Researcher: The target is a YbjN domain-containing protein from Alistipes sp.: MKHSILLSICMAFLCIGTVRADNDLNAEQTRLRSEIQSYLRAEGYLPEIDSDGDIKFKKEGAVYYVSFRAADENPMYATLFRVFSYPEGYSRNTIVLATAELNLYKGVKVLCLDSSIRVEGGMFLRDARTFEYAFDKLMTQIDYVVGDFIDECDKVVAAN

The starting design is a 94-residue minibinder: DDDDEEVRFARRQLRRMRERLRDLNRELTPEQREDLEEIRELMAELARVLRRLDDADDDGGDDDDDDLRRRMRAAFRRLQNRFARFLGFGDLVQ

Predicted structure:
Amino acid sequence: MKHSILLSICMAFLCIGTVRADNDLNAEQTRLRSEIQSYLRAEGYLPEIDSDGDIKFKKEGAVYYVSFRAADENPMYATLFRVFSYPEGYSRNTIVLATAELNLYKGVKVLCLDSSIRVEGGMFLRDARTFEYAFDKLMTQIDYVVGDFIDECDKVVAAN
Amino acid sequence: DDDDEEVRFARRQLRRMRERLRDLNRELTPEQREDLEEIRELMAELARVLRRLDDADDDGGDDDDDDLRRRMRAAFRRLQNRFARFLGFGDLVQ
Repeated sequence: MKHSILLSICMAFLCIGTVRADNDLNAEQTRLRSEIQSYLRAEGYLPEIDSDGDIKFKKEGAVYYVSFRAADENPMYATLFRVFSYPEGYSRNTIVLATAELNLYKGVKVLCLDSSIRVEGGMFLRDARTFEYAFDKLMTQIDYVVGDFIDECDKVVAAN
Repeated sequence: DDDDEEVRFARRQLRRMRERLRDLNRELTPEQREDLEEIRELMAELARVLRRLDDADDDGGDDDDDDLRRRMRAAFRRLQNRFARFLGFGDLVQ
């Protein structure tokens, strides 16, 4: 019973939930991604498209991604983000509590996922110019989260 | 206004990093000692740029301020990423 239900759900999820897989962008998303790559190259980065269809680039030793979600949205939704391992020396609960203060930064959010921490800025984009205007500010806000992260964990520990 | 916030944040972070390194009381591996030397060099570079920003404000040179702010952002970002990795909060790369 439960194994048959799980197989049916997985098969339905694979058929329905993958209609808009990460690598299956529509024509407008593909054009937007190409324009954003051109912007990043003009700014001096070396962007590449990874296996998930995300733009991947580095700045000052850090790895950033731009991902495109739901092709059917208008305006289109994109995320600029970094992914981290969980820092050692803190409990999961300490880290989750620390993110409450970090989520006060503008336009970004911190996600405590099963095996990673994701810091991302989301944008509803009409065109690549919207990304260009927001890019530096979102990069700065992500950097603020990274800079304060361990200190916020220490504050949570000290409050015990 | 946002530019002043970035400078204030960088100064606060530099101060916090100095305090954390002063309070470091664990034995370091040779690799960790080498990492710490690089971090100290990056901290010194950021401190130099922040001092030049203070001097430029006194002299009123707007064009030099823009270049110094770009240098401050780059120096701060390099330091922050390296320091976070040193504390075990580094990029998860596939």

Where does it sit?

Modeller: Binder helices 1 and 3 lie against a target helix bearing Y144 and the acidic D143, D148, D151 and D154. The binder's tail runs along target residues 82 to 85, pairing backbone to backbone. All structures and binding outcomes here come from prediction, not measurement.

Researcher: Do the binder replacements Q13S and E41R sacrifice binding strength?

Modeller: No, predicted strength is preserved. Q13, in helix 1, touches target G147 and hydrogen-bonds to target D148. The shorter serine does neither, but binder R16 picks up a salt bridge to D148, perhaps compensating. Position 41, in helix 2, has no lasting contact either way. The start remains the working design.

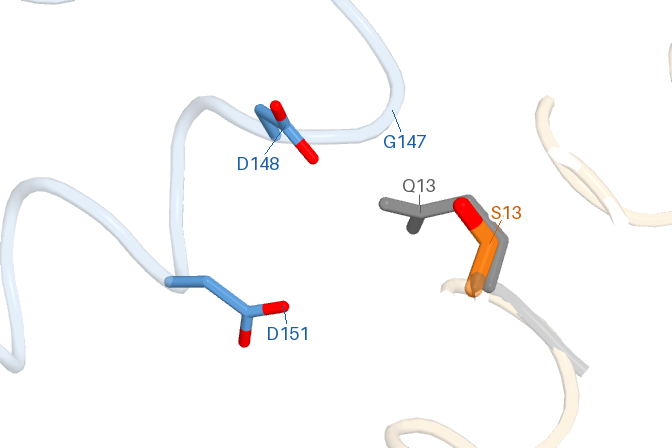
Q13S beside target G147, D148 and D151, with the old side chain gray, the new one orange and target residues blue. These views use one predicted model apiece and draw its polar contacts as dashes; a bond that most other predictions lack is treated as absent in the text.

Researcher: Is Q13L, N81Y and G90M an improvement or a regression?

Modeller: A predicted regression, with no reliable placement on the target. Leucine cannot make Q13's hydrogen bond. In helix 3, tyrosine may crowd the spot where N81 meets target A62 and R82, while methionine adds bulk where G90 pairs with target S85. The blame cannot be separated.

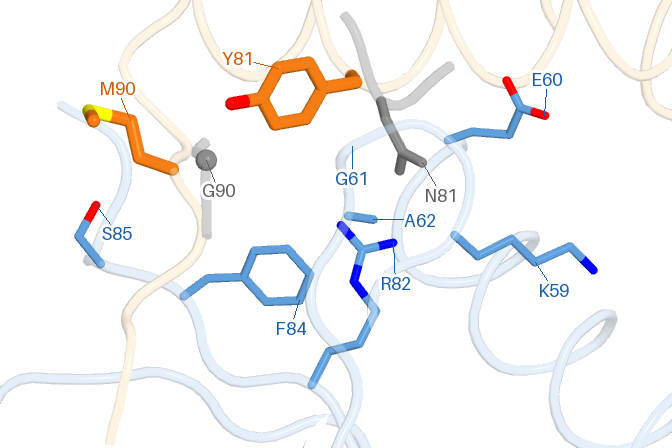
N81Y and G90M near target A62, R82 and S85.

Researcher: Are R20N, R85A and L92H harmful or helpful?

Modeller: Very harmful, apparently: the prediction finds no dependable pose. Asparagine gives up R20's salt bridges to target D151 and D154, and histidine puts a polar ring where L92 rests on target V83 and F84. Binder R85 has no steady contact to lose, so the other two are likelier causes.

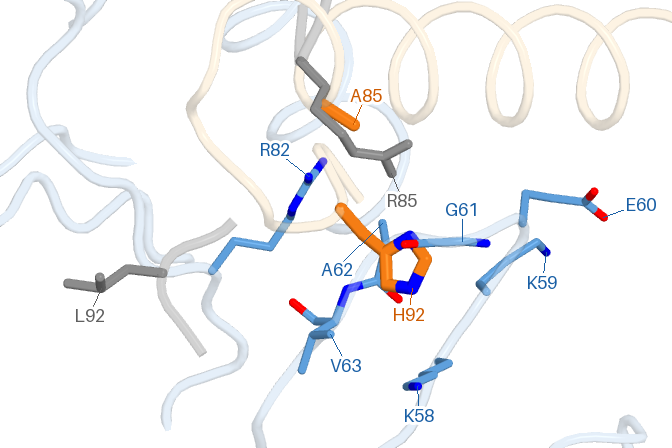
L92H and R85A, overlaid on the earlier pose, near target A62, V63 and R82.

Researcher: Should D2N, Q13N and R20E bind worse than the working design?

Modeller: Yes, far worse in the prediction, which leaves the pose uncertain. Neutralizing D2 removes its salt bridge to target K137, and Q13N shortens a contacting side chain. R20E puts a negative charge opposite target D151 and D154, which probably repel it.

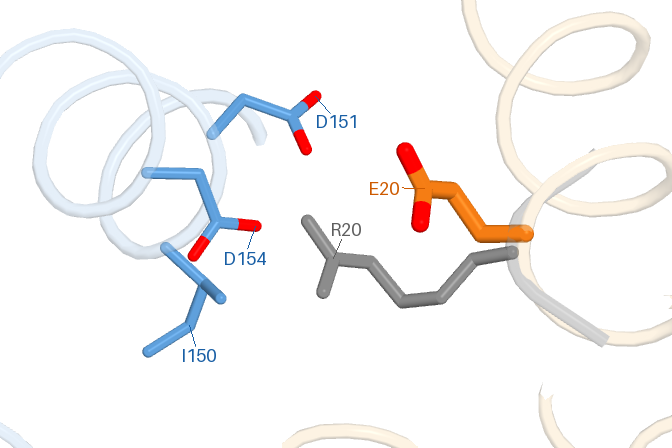
R20E, overlaid on the earlier pose, beside target I150, D151 and D154.

Researcher: True or false: D2M with F9K would outperform the working design.

Modeller: False, it is predicted to underperform badly, without a trustworthy pose. Methionine cannot pair with target K137. F9, in helix 1, lies against target Y144 and D148, and a flexible, charged lysine is probably a poor substitute for its flat ring.

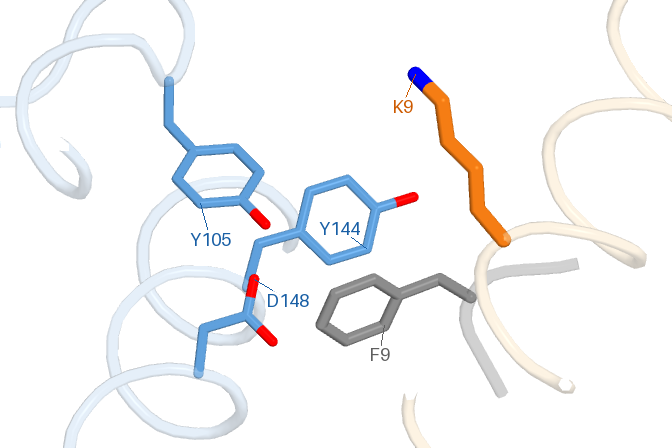
F9K, overlaid on the earlier pose, beside target Y105, Y144 and D148.

Researcher: Do F9V, R78Y and N81W cost binding strength?

Modeller: Yes, a great deal of predicted strength, and no clear pose emerges. Valine has much less reach than F9, tyrosine cannot form R78's salt bridge to target E60, and tryptophan is far bulkier than N81. Any of these could contribute.

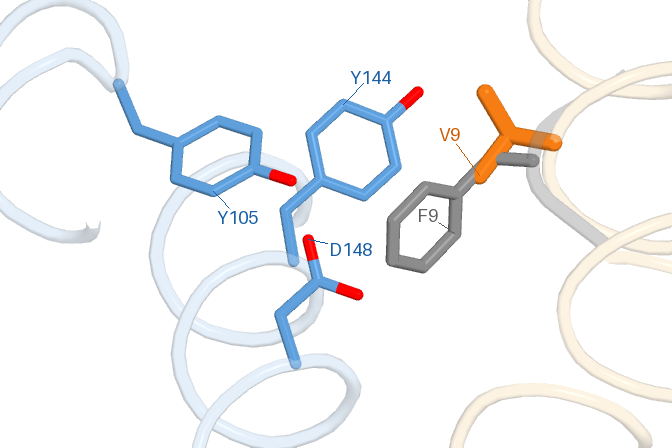
F9V, overlaid on the earlier pose, near target Y105, Y144 and D148.

Researcher: Is F9L with F89M a step forward or back?

Modeller: A large step back in predicted binding, with the placement unresolved. F89, in the tail, nestles among target F84, P87, F149 and I150. Both replacements stay hydrophobic but remove a ring, suggesting that shape matters at one or both positions.

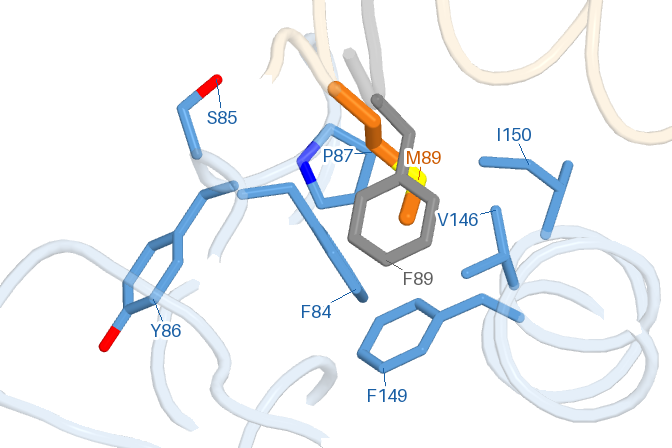
F89M among target F84, P87, F149 and I150.

Researcher: Do F9Y and D91E harm or help?

Modeller: They help, according to the prediction, and this becomes the working design. Y9 keeps a ring against target Y144 and adds hydrogen bonds to target Y105, D148 and the Y144 backbone. E91 retains aspartate's salt bridge to target R82 and hydrogen bond to the V63 backbone, while its longer chain also touches target A62 and F84. Both extend existing contacts, so either could explain the gain.

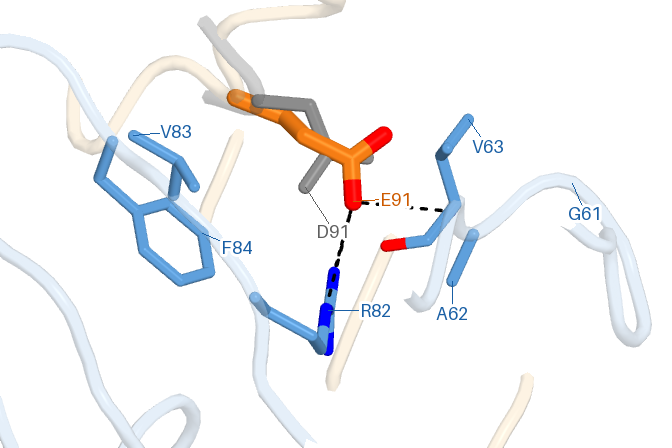
D91E beside target A62, V63, R82 and F84.

Researcher: Should we expect L87Y with E91Y to bind worse?

Modeller: Yes, much worse, and the predicted pose is unreliable. L87, in helix 3, rests on target I150, where tyrosine may fit poorly. Tyrosine at 91 removes the charge that pairs with target R82.

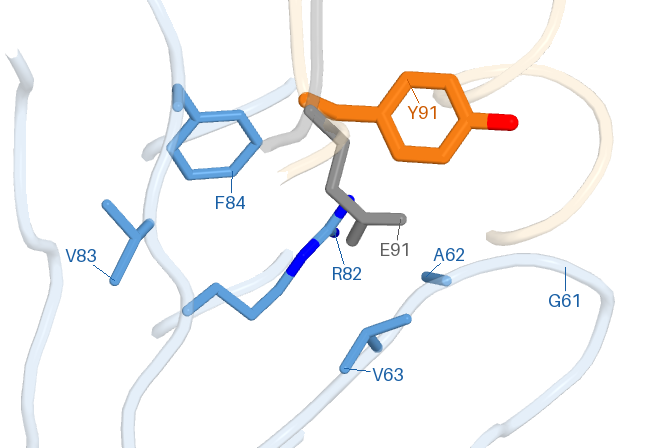
E91Y near target A62, V63 and R82.

Researcher: True or false: E6L, R12A and Q94D would beat the working design.

Modeller: False, they are predicted to fall short. In helix 1, E6 only grazes the target, whereas L6 settles against target Y144; position 12 has no steady contact before or after. D94 keeps a backbone hydrogen bond to target Y65 but loses glutamine's packing there, and nearby target aspartates may repel it. Binder F89 also loses contact with target I117.

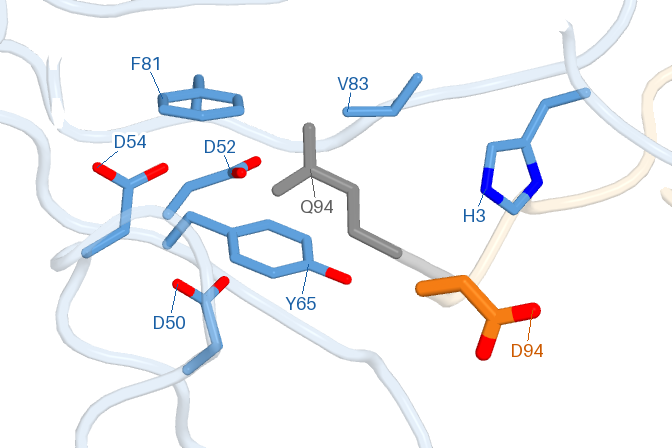
Q94D near target D52, D54, Y65 and F81.

Researcher: Do G90H and L92I give up binding strength?

Modeller: No, predicted strength improves, and both enter the working design. H90 keeps glycine's backbone hydrogen bonds to target S85. I92, like leucine, pairs with the target V83 backbone and lies against V83, F84 and S85. These unchanged contacts don't explain the gain. Possibly removing a flexible glycine and adding a strand-favoring isoleucine steadies the extended tail.

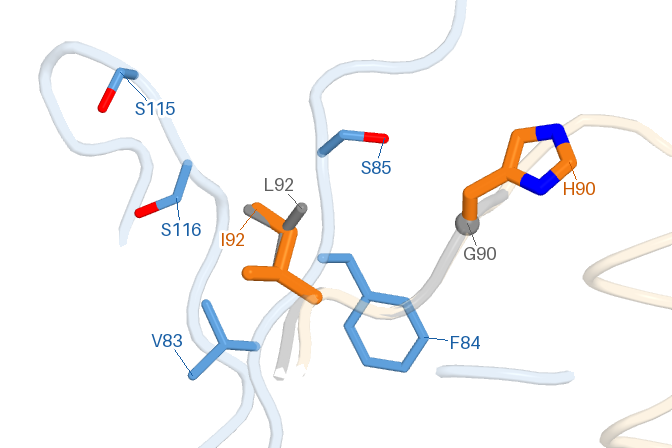
L92I and G90H along target V83, F84 and S85.

Researcher: Is A74S, V93D and Q94N an improvement or a regression?

Modeller: A predicted improvement, and all three carry forward. In helix 3, A74 hardly meets target E60, but serine's hydroxyl hydrogen-bonds to it. D93 trades valine's packing on target V63 for a salt bridge to target K56. N94 loses a backbone bond to K56, keeps its contacts with target Y65, hydrogen-bonds to target D54 and adds packing on target F81 and V83. A neutral amide plausibly suits this acidic neighborhood better than aspartate does.

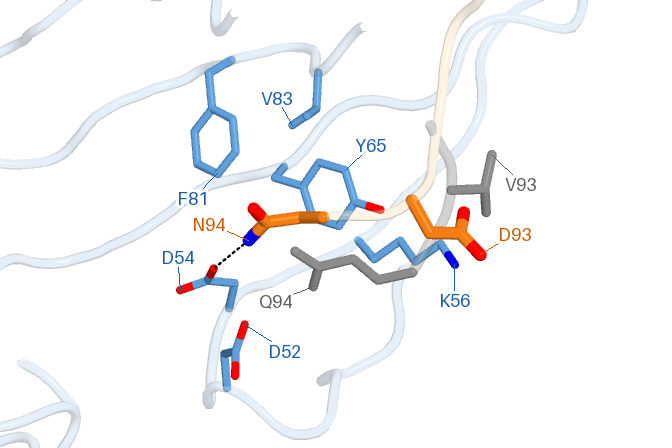
Q94N and V93D, with the old binder overlaid on the new pose, near target D54, K56, Y65 and F81.

Researcher: Are D2R, R16Y and F76Y helpful or harmful?

Modeller: Very harmful, the prediction suggests. R2 turns a salt bridge with target K137 into a meeting of like charges. Y16 still touches target D151 and bonds to its backbone, but arginine's salt bridge is gone, as is binder R20's to the same residue. In helix 3, Y76 loses phenylalanine's packing on target Y144. Poorer charge matching is a plausible cause.

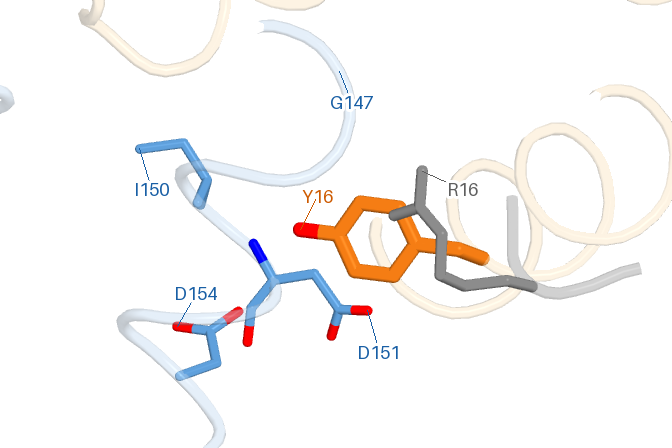
R16Y beside target G147, I150, D151 and D154.

Researcher: Would A75L, Q80N and A84N bind worse than the working design?

Modeller: Yes, predicted binding is worse. All three lie in helix 3. Position 75 makes no lasting contact, and both Q80 and N80 only brush the target. N84 exchanges alanine's packing on target V146 for a hydrogen bond to its backbone, perhaps a poor trade beside a hydrophobic side chain.

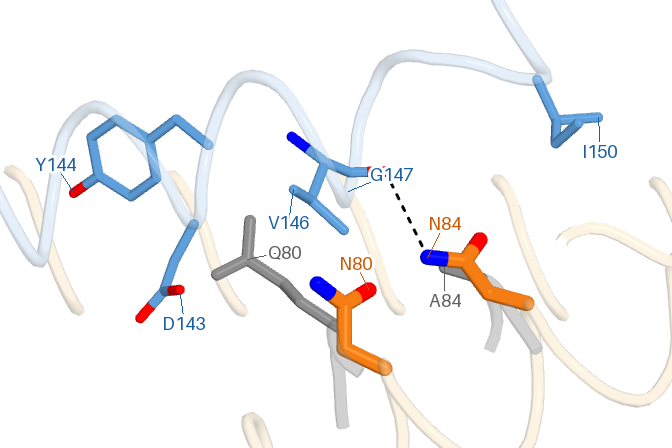
Q80N and A84N near target D143, V146 and G147.

Researcher: True or false: F76S, Q80N and N81D would outperform the working design.

Modeller: False, the two are predicted to tie, so the working design stands. S76 loses the ring's contact with target Y144, and binder R77 loses its salt bridge to target D143. Meanwhile N80 hydrogen-bonds to the D143 backbone and touches target G147, and D81 turns a hydrogen bond with target R82 into a salt bridge. Gains and losses may cancel.

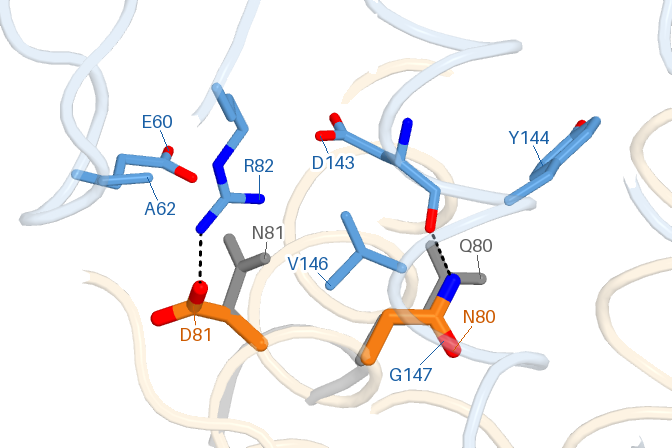
N81D and Q80N near target R82, D143 and G147.

Researcher: Do E6K, R20M and F89E sacrifice binding strength?

Modeller: Yes, the predicted loss is large, and no convincing pose remains. E6 has little contact to lose. Methionine, however, cannot replace R20's two salt bridges, and E89 would put a charge into the hydrophobic pocket lined by target F84, I117, F149 and I150, which is probably costly.

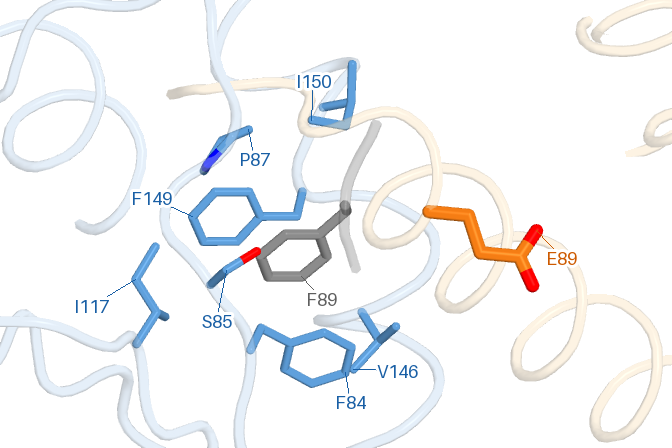
F89E, overlaid on the earlier pose, among target F84, I117, F149 and I150.

Researcher: Is E6L, R71Q and Q80N an improvement or a regression?

Modeller: An improvement in predicted binding, and all three are kept. Where glutamate only skims the target, L6 lies against target Y144 and hydrogen-bonds to it through its backbone. N80 turns a glancing contact into a hydrogen bond with the target D143 backbone. Position 71, in helix 3, has no steady partner. Binder E5 also gains a salt bridge to target K106 and hydrogen bonds to target Q141 and Y144, while Y9 loses its bond to target Y105. E6L and Q80N each appear in poorer designs too, so their value may depend on the accompanying replacements.

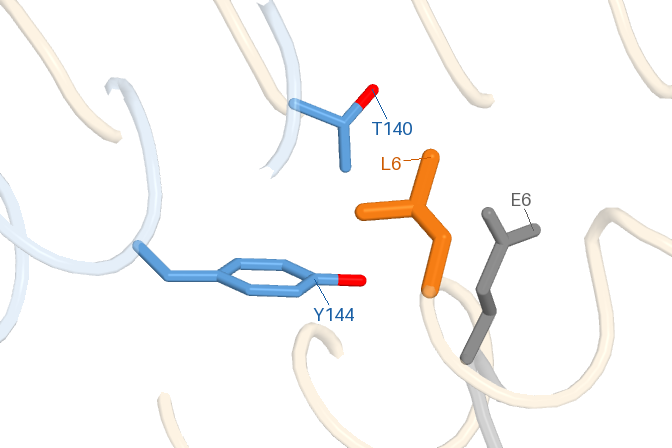
E6L beside target T140 and Y144.

Researcher: Which design is best overall?

Modeller: This last one, predicted to bind far better than the start, with a confidently modelled interface. It carries E6L, F9Y, R71Q, A74S, Q80N, G90H, D91E, L92I, V93D and Q94N: DDDDELVRYARRQLRRMRERLRDLNRELTPEQREDLEEIRELMAELARVLRRLDDADDDGGDDDDDDLRRQMRSAFRRLNNRFARFLGFHEIDN

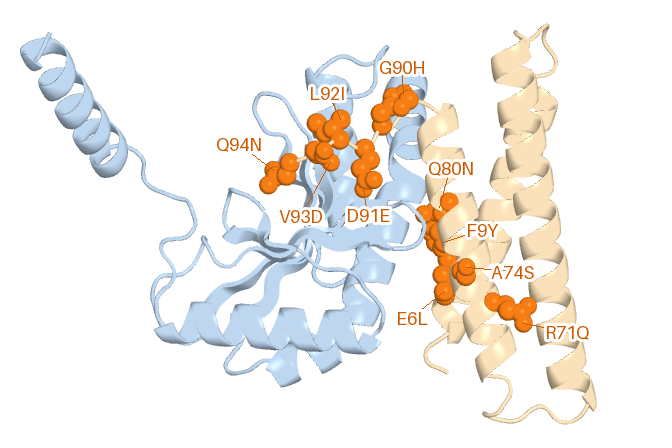
The final complex, with the target pale blue, the binder pale orange and side chains that differ from the start as orange spheres.

Researcher: What does this target want from a binder?

Modeller: In helix 1, the predictions favor an aromatic ring at 9, with tyrosine joining L6 against target Y144, and arginines at 16 and 20 facing target D151 and D154. In helix 3, they favor S74 and R78 beside target E60, small polar residues at 80 and 81, and leucine at 87 on target I150. In the tail, they favor F89 in the hydrophobic pocket, backbone pairing through H90 and a hydrophobic I92, acids at 91 and 93 for target R82 and K56, and a neutral amide at 94.

They disfavor designs that remove the rings at 9 or 89, lose the positive charge at 16 or 20, put large aromatics at 81 or 91, or face a target charge with a like one. Every design combines several replacements, so these preferences for individual positions remain inferences.